# Side-chain changes in a minibinder against a MoaD/ThiS family protein

The target is a bacterial MoaD/ThiS family protein.

Target sequence: MTIRLTIRLFGTLGLKVPGYDYKKGMSVDLPDGATPEDILKDLQIPLSHIGSISNGKNSLQRDSLLTDGQTINFFPLISGG

Starting binder sequence: QSEEEEIEELRKIMDKLIEMAGGSPKLIKMKKDYIRDAKNQPEMKDHILKHFIKLFKMHMLKKLLQ

Predicted structure:
């Protein structure tokens, strides 16, 4: 089975995805059992560029199991330089 | 409180933090991105501010460690 997810990219992350729509985000379809790491792989965004991941108010880990219809927010890593 | 007023309040907070940081180009650039994000996902305003504060804190920590 596949699940459908809405992806929101914050800060500079939208620049990594050509044509990213900041108002709508983007939709991805992934197999059941998908994780935020699977989303990043699909979008070709290095995990090392991600500072935090959430589903609304709930913090997620890179290996958290996702469910159909969720909106997943990615924030960039805050590097000290 | 309208969404526009909330965005303007967020902008004022970010501007104050940038001033406290001495006008950091990284913070100025990130403010522009995060204001865009807050306009597009108003429900995420608190999360966005928390992330901006993290960036501010990292900037100030780097200055302390020099």
């Amino acid at each position: 089975m596949t699940i459908r997810l809405t992806i929101r990219l914050f800060g500079t992350l939208g620049l990594k995805v050509p044509g990213y729509d900041y108002k709508k985000g983007m939709s991805v379809d992934l197999p059941d059992g998908a994780t935020p790491e699977d989303i990043l792989k699909d979008l070709q965004i290095p995990l090392s560029h991600i500072g935090s991941i959430s589903n609304g108010k709930n913090s997620l880990q890179r290996d958290s199991l996702l469910t159909d219809g969720q909106t997943i927010n990615f924030f960039p890593l805050i590097s000290g330089g | 409180q309208s969404e526009e007023e909330e965005i303007e309040e967020l902008r004022k907070i970010m501007d104050k933090l940038i001033e406290m940081a001495g006008g950091s180009p990284k913070l100025i650039k990130m403010k522009k991105d995060y204001i865009r994000d807050a306009k597009n996902q108003p429900e995420m305003k608190d999360h966005i501010l928390k992330h901006f504060i993290k960036l501010f804190k990292m900037h100030m920590l780097k200055k302390l460690l020099q």

Every structure and binding effect described here is predicted by computation rather than measured.

## M44L and M58Y

With M44L and M58Y, the binder is predicted to bind less avidly than the starting design, which remains the template, the best design so far. In the binder's loop, Met44 touches target Phe10, Asn73 and Phe75, whereas the shorter, branched leucine reaches only Phe10. In helix 3, Tyr58 keeps target Ile78 but trades Gly80 for Ser79, and binder Lys62 stops resting against Gly80. Either change could be responsible.

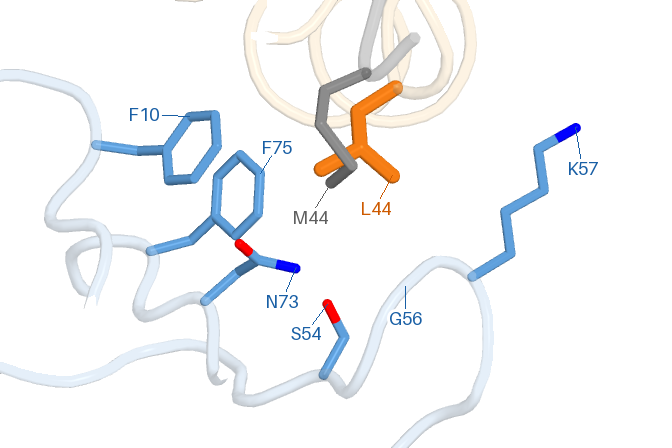
M44L, old side chain gray and new orange, with target residues including Phe10, Asn73 and Phe75 in blue. In every panel, a dashed line is a polar contact in that particular model; the discussion ignores those that don't recur across predictions.

## R36E and L55D

Following R36E and L55D, the modelled complex shows severely impaired binding. In the template, binder Arg36 hydrogen-bonds to the target's Gly11 backbone and lies against Tyr22, while binder Leu55 meets target Ile78. The variant has no reliable placement. Plausibly, glutamate cannot replace arginine as a hydrogen-bond donor, and charged aspartate suits isoleucine poorly.

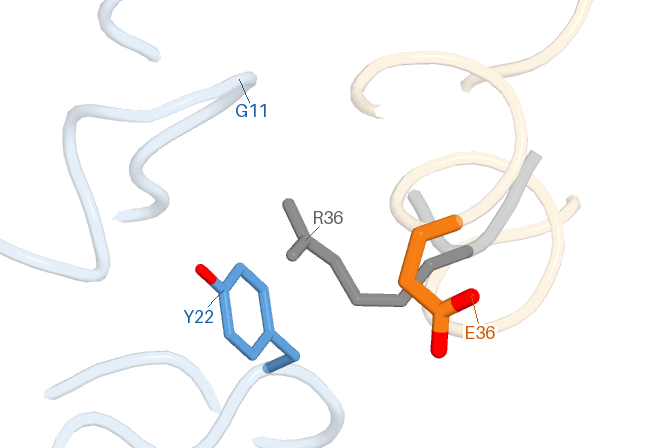
R36E beside target Gly11 and Tyr22.

## Y34L

As far as predicted binding goes, Y34L is highly detrimental. Tyr34, in the binder's helix 2, sits against target Gly11; with leucine, no trustworthy arrangement emerges. Losing the ring's bulk may matter in this template, but that contact alone does not explain so large an effect.

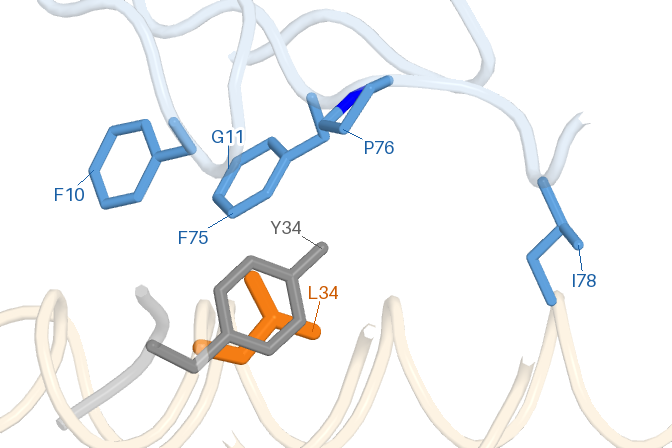
Y34L near target Phe10, Gly11 and Phe75.

## N40Q

Here N40Q sharply lowers predicted binding. Binder Asn40 fits against target Tyr22 and Lys23, while the variant's position on the target is uncertain. Glutamine keeps the amide and adds just one methylene, which suggests little room for a longer side chain.

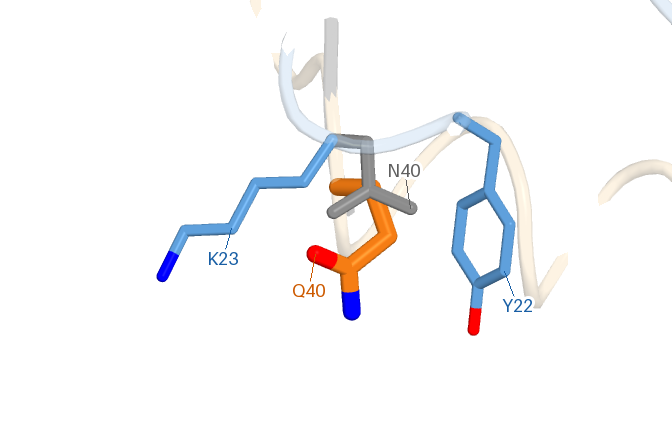
N40Q beside target Tyr22 and Lys23.

## N40M and K62Q

With N40M and K62Q, the binder is expected to bind far less avidly. Methionine puts a longer, nonpolar chain where Asn40 meets target Tyr22 and Lys23. Glutamine replaces the lysine that hydrogen-bonds to the target's Gly80 backbone. New contacts cannot be assigned, and although crowding at position 40 fits again, the two effects are inseparable.

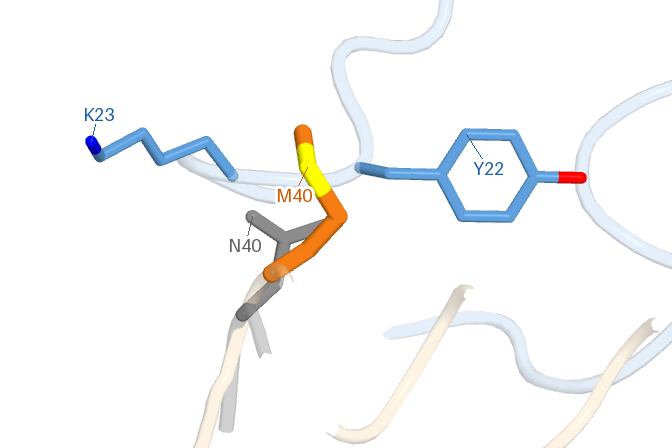
N40M beside target Tyr22 and Lys23.

## H47I and I48D

Following H47I and I48D, computed binding is greatly impaired. Binder His47 only grazes target Phe75, but Ile48 nestles against both Phe10 and Phe75. No dependable complex results. Burying aspartate's charge against aromatic rings is the likelier problem, though the histidine's loss may contribute.

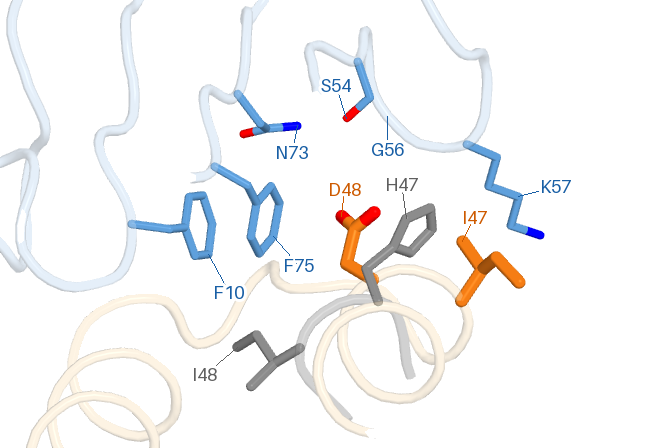
I48D and H47I laid onto the template's pose, near target Phe10 and Phe75.

## H51R and K62S

For predicted binding, H51R with K62S is detrimental. Binder His51 hydrogen-bonds to target Ser52 and touches Phe75. Arginine keeps Phe75, reaches Pro76 and Ile78, and bonds to the Pro76 backbone instead. The short Ser62 loses lysine's hold on target Gly80. Elsewhere, binder Asp33 and Tyr34 leave target Gly11, and binder Met44 leaves target Asn73, so the losses seem to outweigh arginine's added reach.

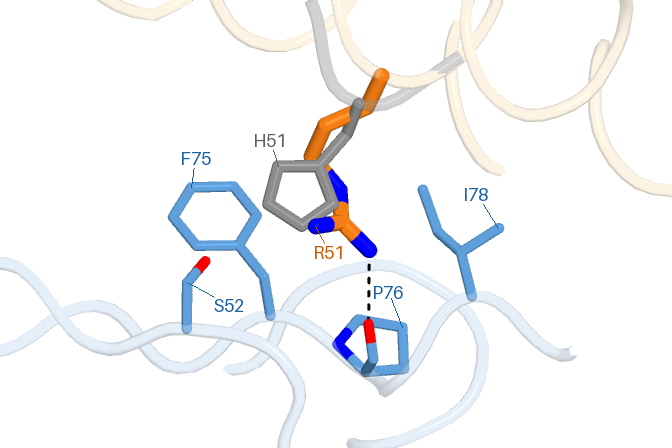
H51R among target Ser52, Phe75, Pro76 and Ile78.

## H47E

Here H47E keeps predicted binding about steady. Where histidine merely brushes target Phe75, glutamate lies against it and hydrogen-bonds to Ser54. Binder Gln41 gains a bond to the target's Lys23 backbone, while binder Lys62 loses its packing against target Gly80. New hydrogen bonds need not bring a net gain, and the starting design remains the template.

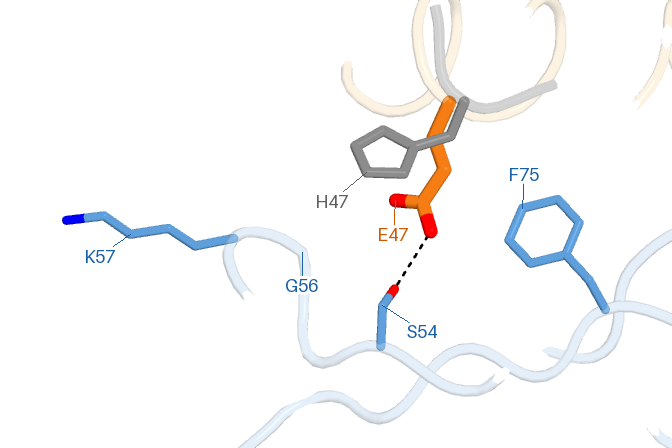
H47E near target Ser54 and Phe75.

## R36V and K54F

With R36V and K54F, the binder is predicted to bind much less avidly. Valine cannot reproduce Arg36's hydrogen bond to target Gly11 and may fall short of Tyr22. Phenylalanine puts a rigid ring where flexible Lys54 meets target Ile78. The variant cannot be placed convincingly, so both explanations are inferences.

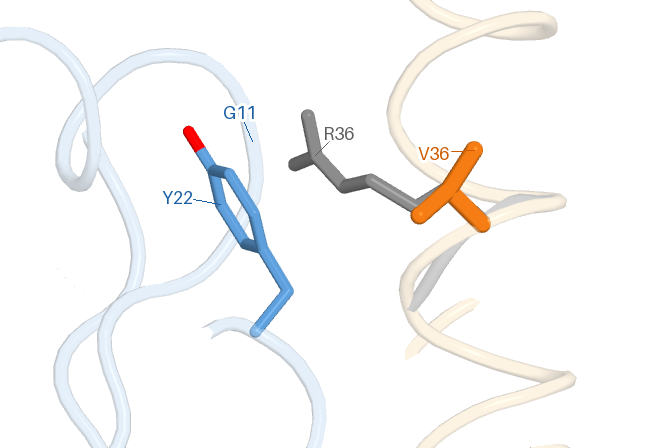
R36V laid onto the template's pose, beside target Gly11 and Tyr22.

## K29Y and Q41H

Following K29Y and Q41H, the modelled complex shows improved binding, and this design becomes the template. In the binder's loop, His41 retains glutamine's contacts with target Arg8 and Phe10, adds Lys23, and hydrogen-bonds to the Tyr22 backbone. Binder Glu43 also gains a salt bridge to target Arg8. Neither lysine nor tyrosine at binder position 29 makes steady contact here. That points toward histidine, whose ring can both pack and hydrogen-bond, but neither change is tested alone.

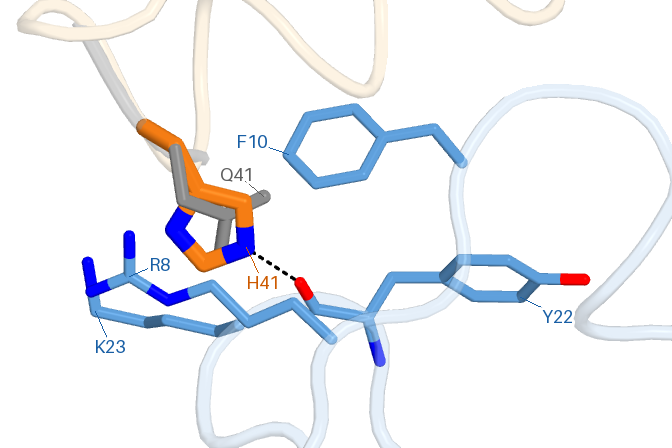
Q41H among target Arg8, Phe10, Tyr22 and Lys23.

## D33H

As far as computed binding goes, D33H is beneficial, and it joins the template. Binder Asp33 touches only target Gly11, whereas histidine also covers Thr12 and Leu15. Binder Met30, a helical turn away, gains contact with target Gly11 and Thr12. A largely neutral ring probably suits this partly nonpolar patch better than a small, charged carboxylate.

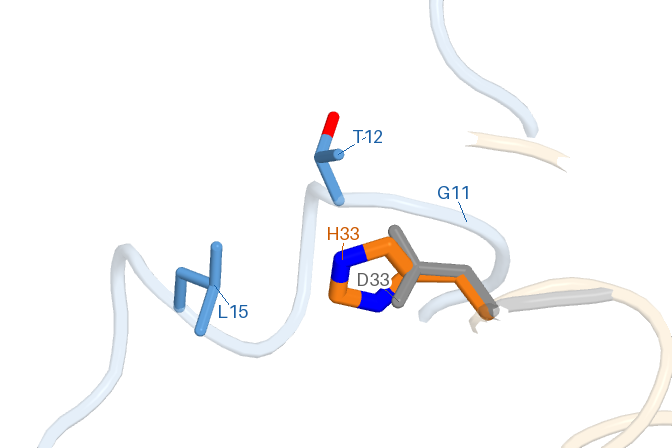
D33H beside target Gly11, Thr12 and Leu15.

## K26G and M44L

Here K26G and M44L lower predicted binding, and neither is kept. Glycine removes binder Lys26's hydrogen bond to the target's Ser79 backbone and may loosen helix 2. Leu44 again holds target Phe10 but loses Asn73 and Phe75. The repeated loss suggests that methionine's reach matters, although both designs carry a second change.

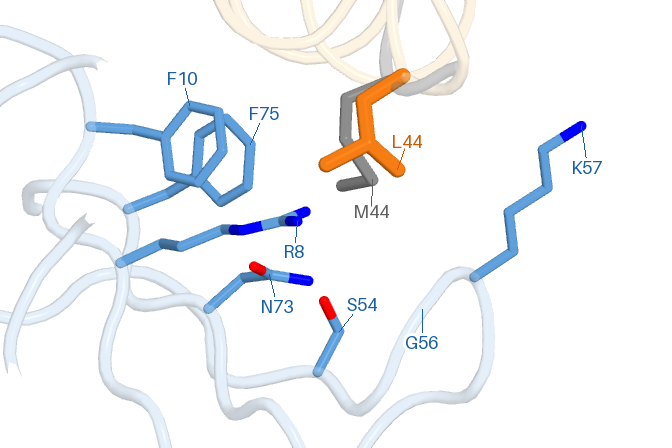
M44L near target Phe10, Asn73 and Phe75.

## R36L

With R36L, the binder is expected to bind less avidly, so the template keeps arginine. Leucine makes no lasting contact, giving up both the hydrogen bond to target Gly11 and the packing against Tyr22. This single change isolates position 36, which appears to need a long side chain ending in a hydrogen-bond donor.

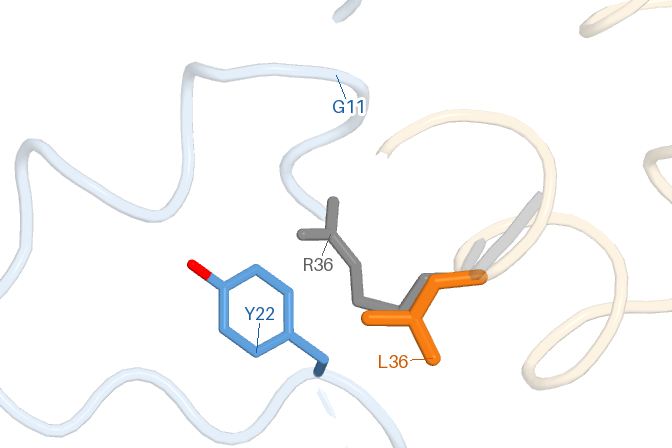
R36L near target Gly11 and Tyr22.

## Y34L and K54M

Following Y34L and K54M, predicted binding improves, and both enter the template. Binder Tyr34 by now touches target Phe10, Gly11 and Phe75; leucine keeps only Gly11. Met54 just skims target Leu77, where Lys54 has no steady contact.

The gains lie elsewhere: binder Lys26 and Leu27 reach target Ile78, and Lys26 bonds to the Gly80 backbone. Meanwhile binder Met44, Ile48 and Lys62 lose packing against target Asn73, Phe75 and Gly80, respectively. Perhaps the smaller leucine lets helix 2 settle differently. Since Y34L alone fares so poorly in the starting design, its effect seems to depend on Met54, the intervening changes, or both.

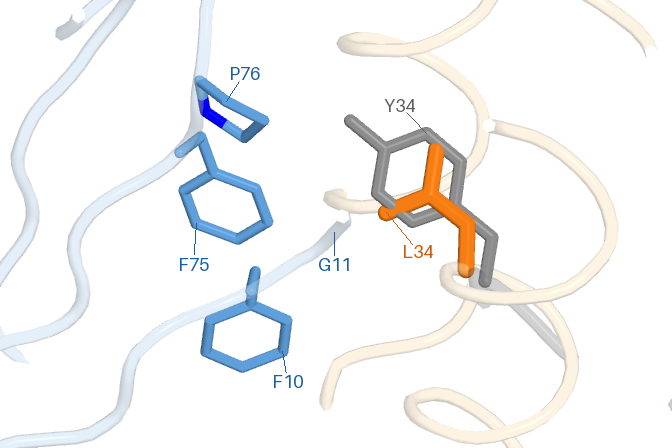
Y34L near target Phe10, Gly11, Phe75 and Pro76.

## R36H and D37T

For modelled binding, R36H with D37T is strongly detrimental. Binder Arg36 and Asp37 both hydrogen-bond to the target's Gly11 backbone, while touching Tyr22 and Phe10, respectively. The variant finds no convincing position. The shorter histidine and branched threonine probably cannot reproduce this paired grip.

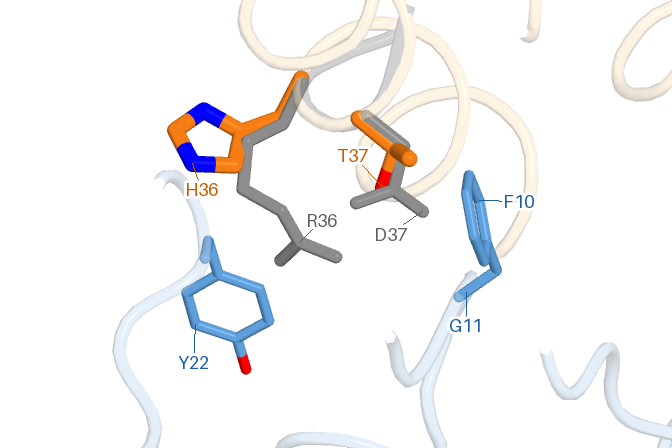
D37T and R36H laid onto the template's pose, beside target Phe10, Gly11 and Tyr22.

## K26R and L55F

Here K26R and L55F lower computed binding. Binder Lys26 touches target Ile78 and bonds to the Gly80 and Gly81 backbones; arginine retains only the Gly80 bond. Phe55 keeps leucine's contact with target Ile78 but loses Leu77. Binder Met44, Ile48 and Met58 gain contacts while Leu27 and Met30 lose some, suggesting that the bulkier pair shifts helix 2 away from the target.

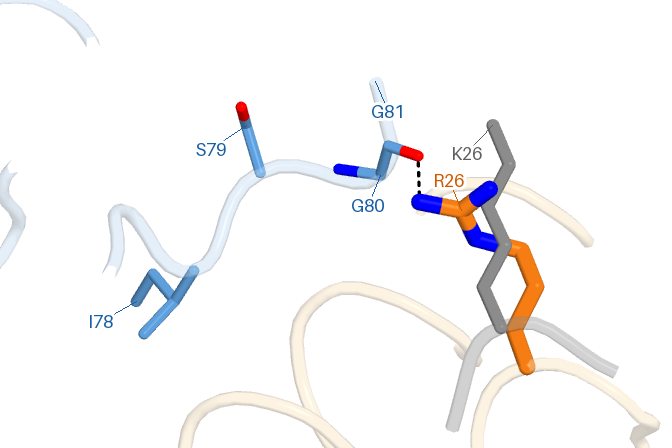
K26R beside target Ile78, Ser79, Gly80 and Gly81.

## H51D

With H51D, the binder is predicted to bind far less avidly, and the template stands. Binder His51 lies against target Gly51, Phe75 and Pro76 and hydrogen-bonds to the Pro76 backbone. The variant's contacts are uncertain. Proline's backbone can only accept a hydrogen bond, which charged aspartate cannot donate, so the change probably costs both the bond and the ring's packing.

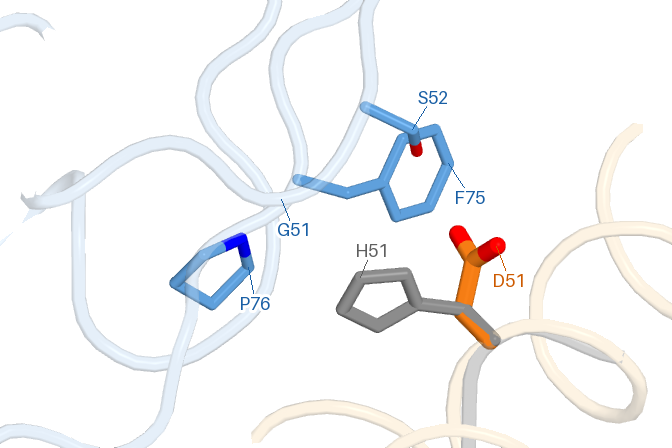
H51D laid onto the template's pose, near target Gly51, Ser52, Phe75 and Pro76.

## The resulting design

The best design carries K29Y, D33H, Y34L, Q41H and K54M. It is predicted to bind far better than the start, with a confidently modelled interface.

Final sequence: QSEEEEIEELRKIMDKLIEMAGGSPKLIYMKKHLIRDAKNHPEMKDHILKHFIMLFKMHMLKKLLQ

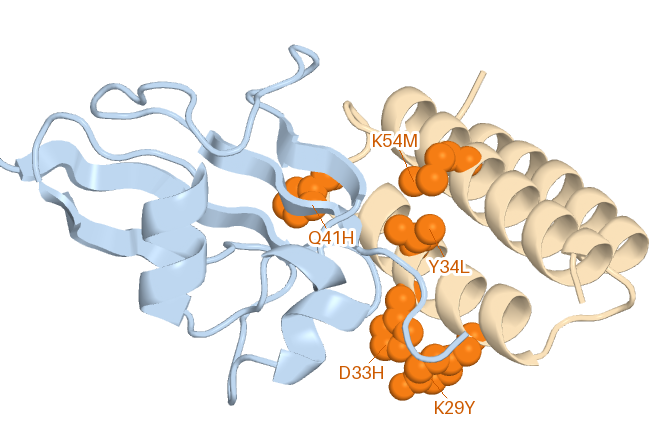
The whole final complex, target pale blue and binder pale orange, with changed side chains as orange spheres.

## What this target wants

The predictions favor a binder that grips the target's Gly11 backbone through a long donor, Arg36, and a short acceptor, Asp37. Around these they favor compact polar side chains: His33 against target Thr12 and Leu15, Asn40 against target Tyr22 and Lys23, and His41 against target Arg8 and Phe10, with acidic Glu43 pairing with Arg8.

The target's nonpolar surface appears to suit binder Met44 and Ile48 at Phe10, binder Leu55 at Leu77 and Ile78, and a hydrogen-bonding ring, binder His51, at Phe75 and Pro76. Binder Lys26 holds the target's terminal glycines.

The predictions discourage replacing binder Arg36, lengthening Asn40, or putting aspartate at position 51 and, judging from paired changes, at 48 or 55. Leucine at 34 is favored only in combination, so a change needs judging in the template that will carry it.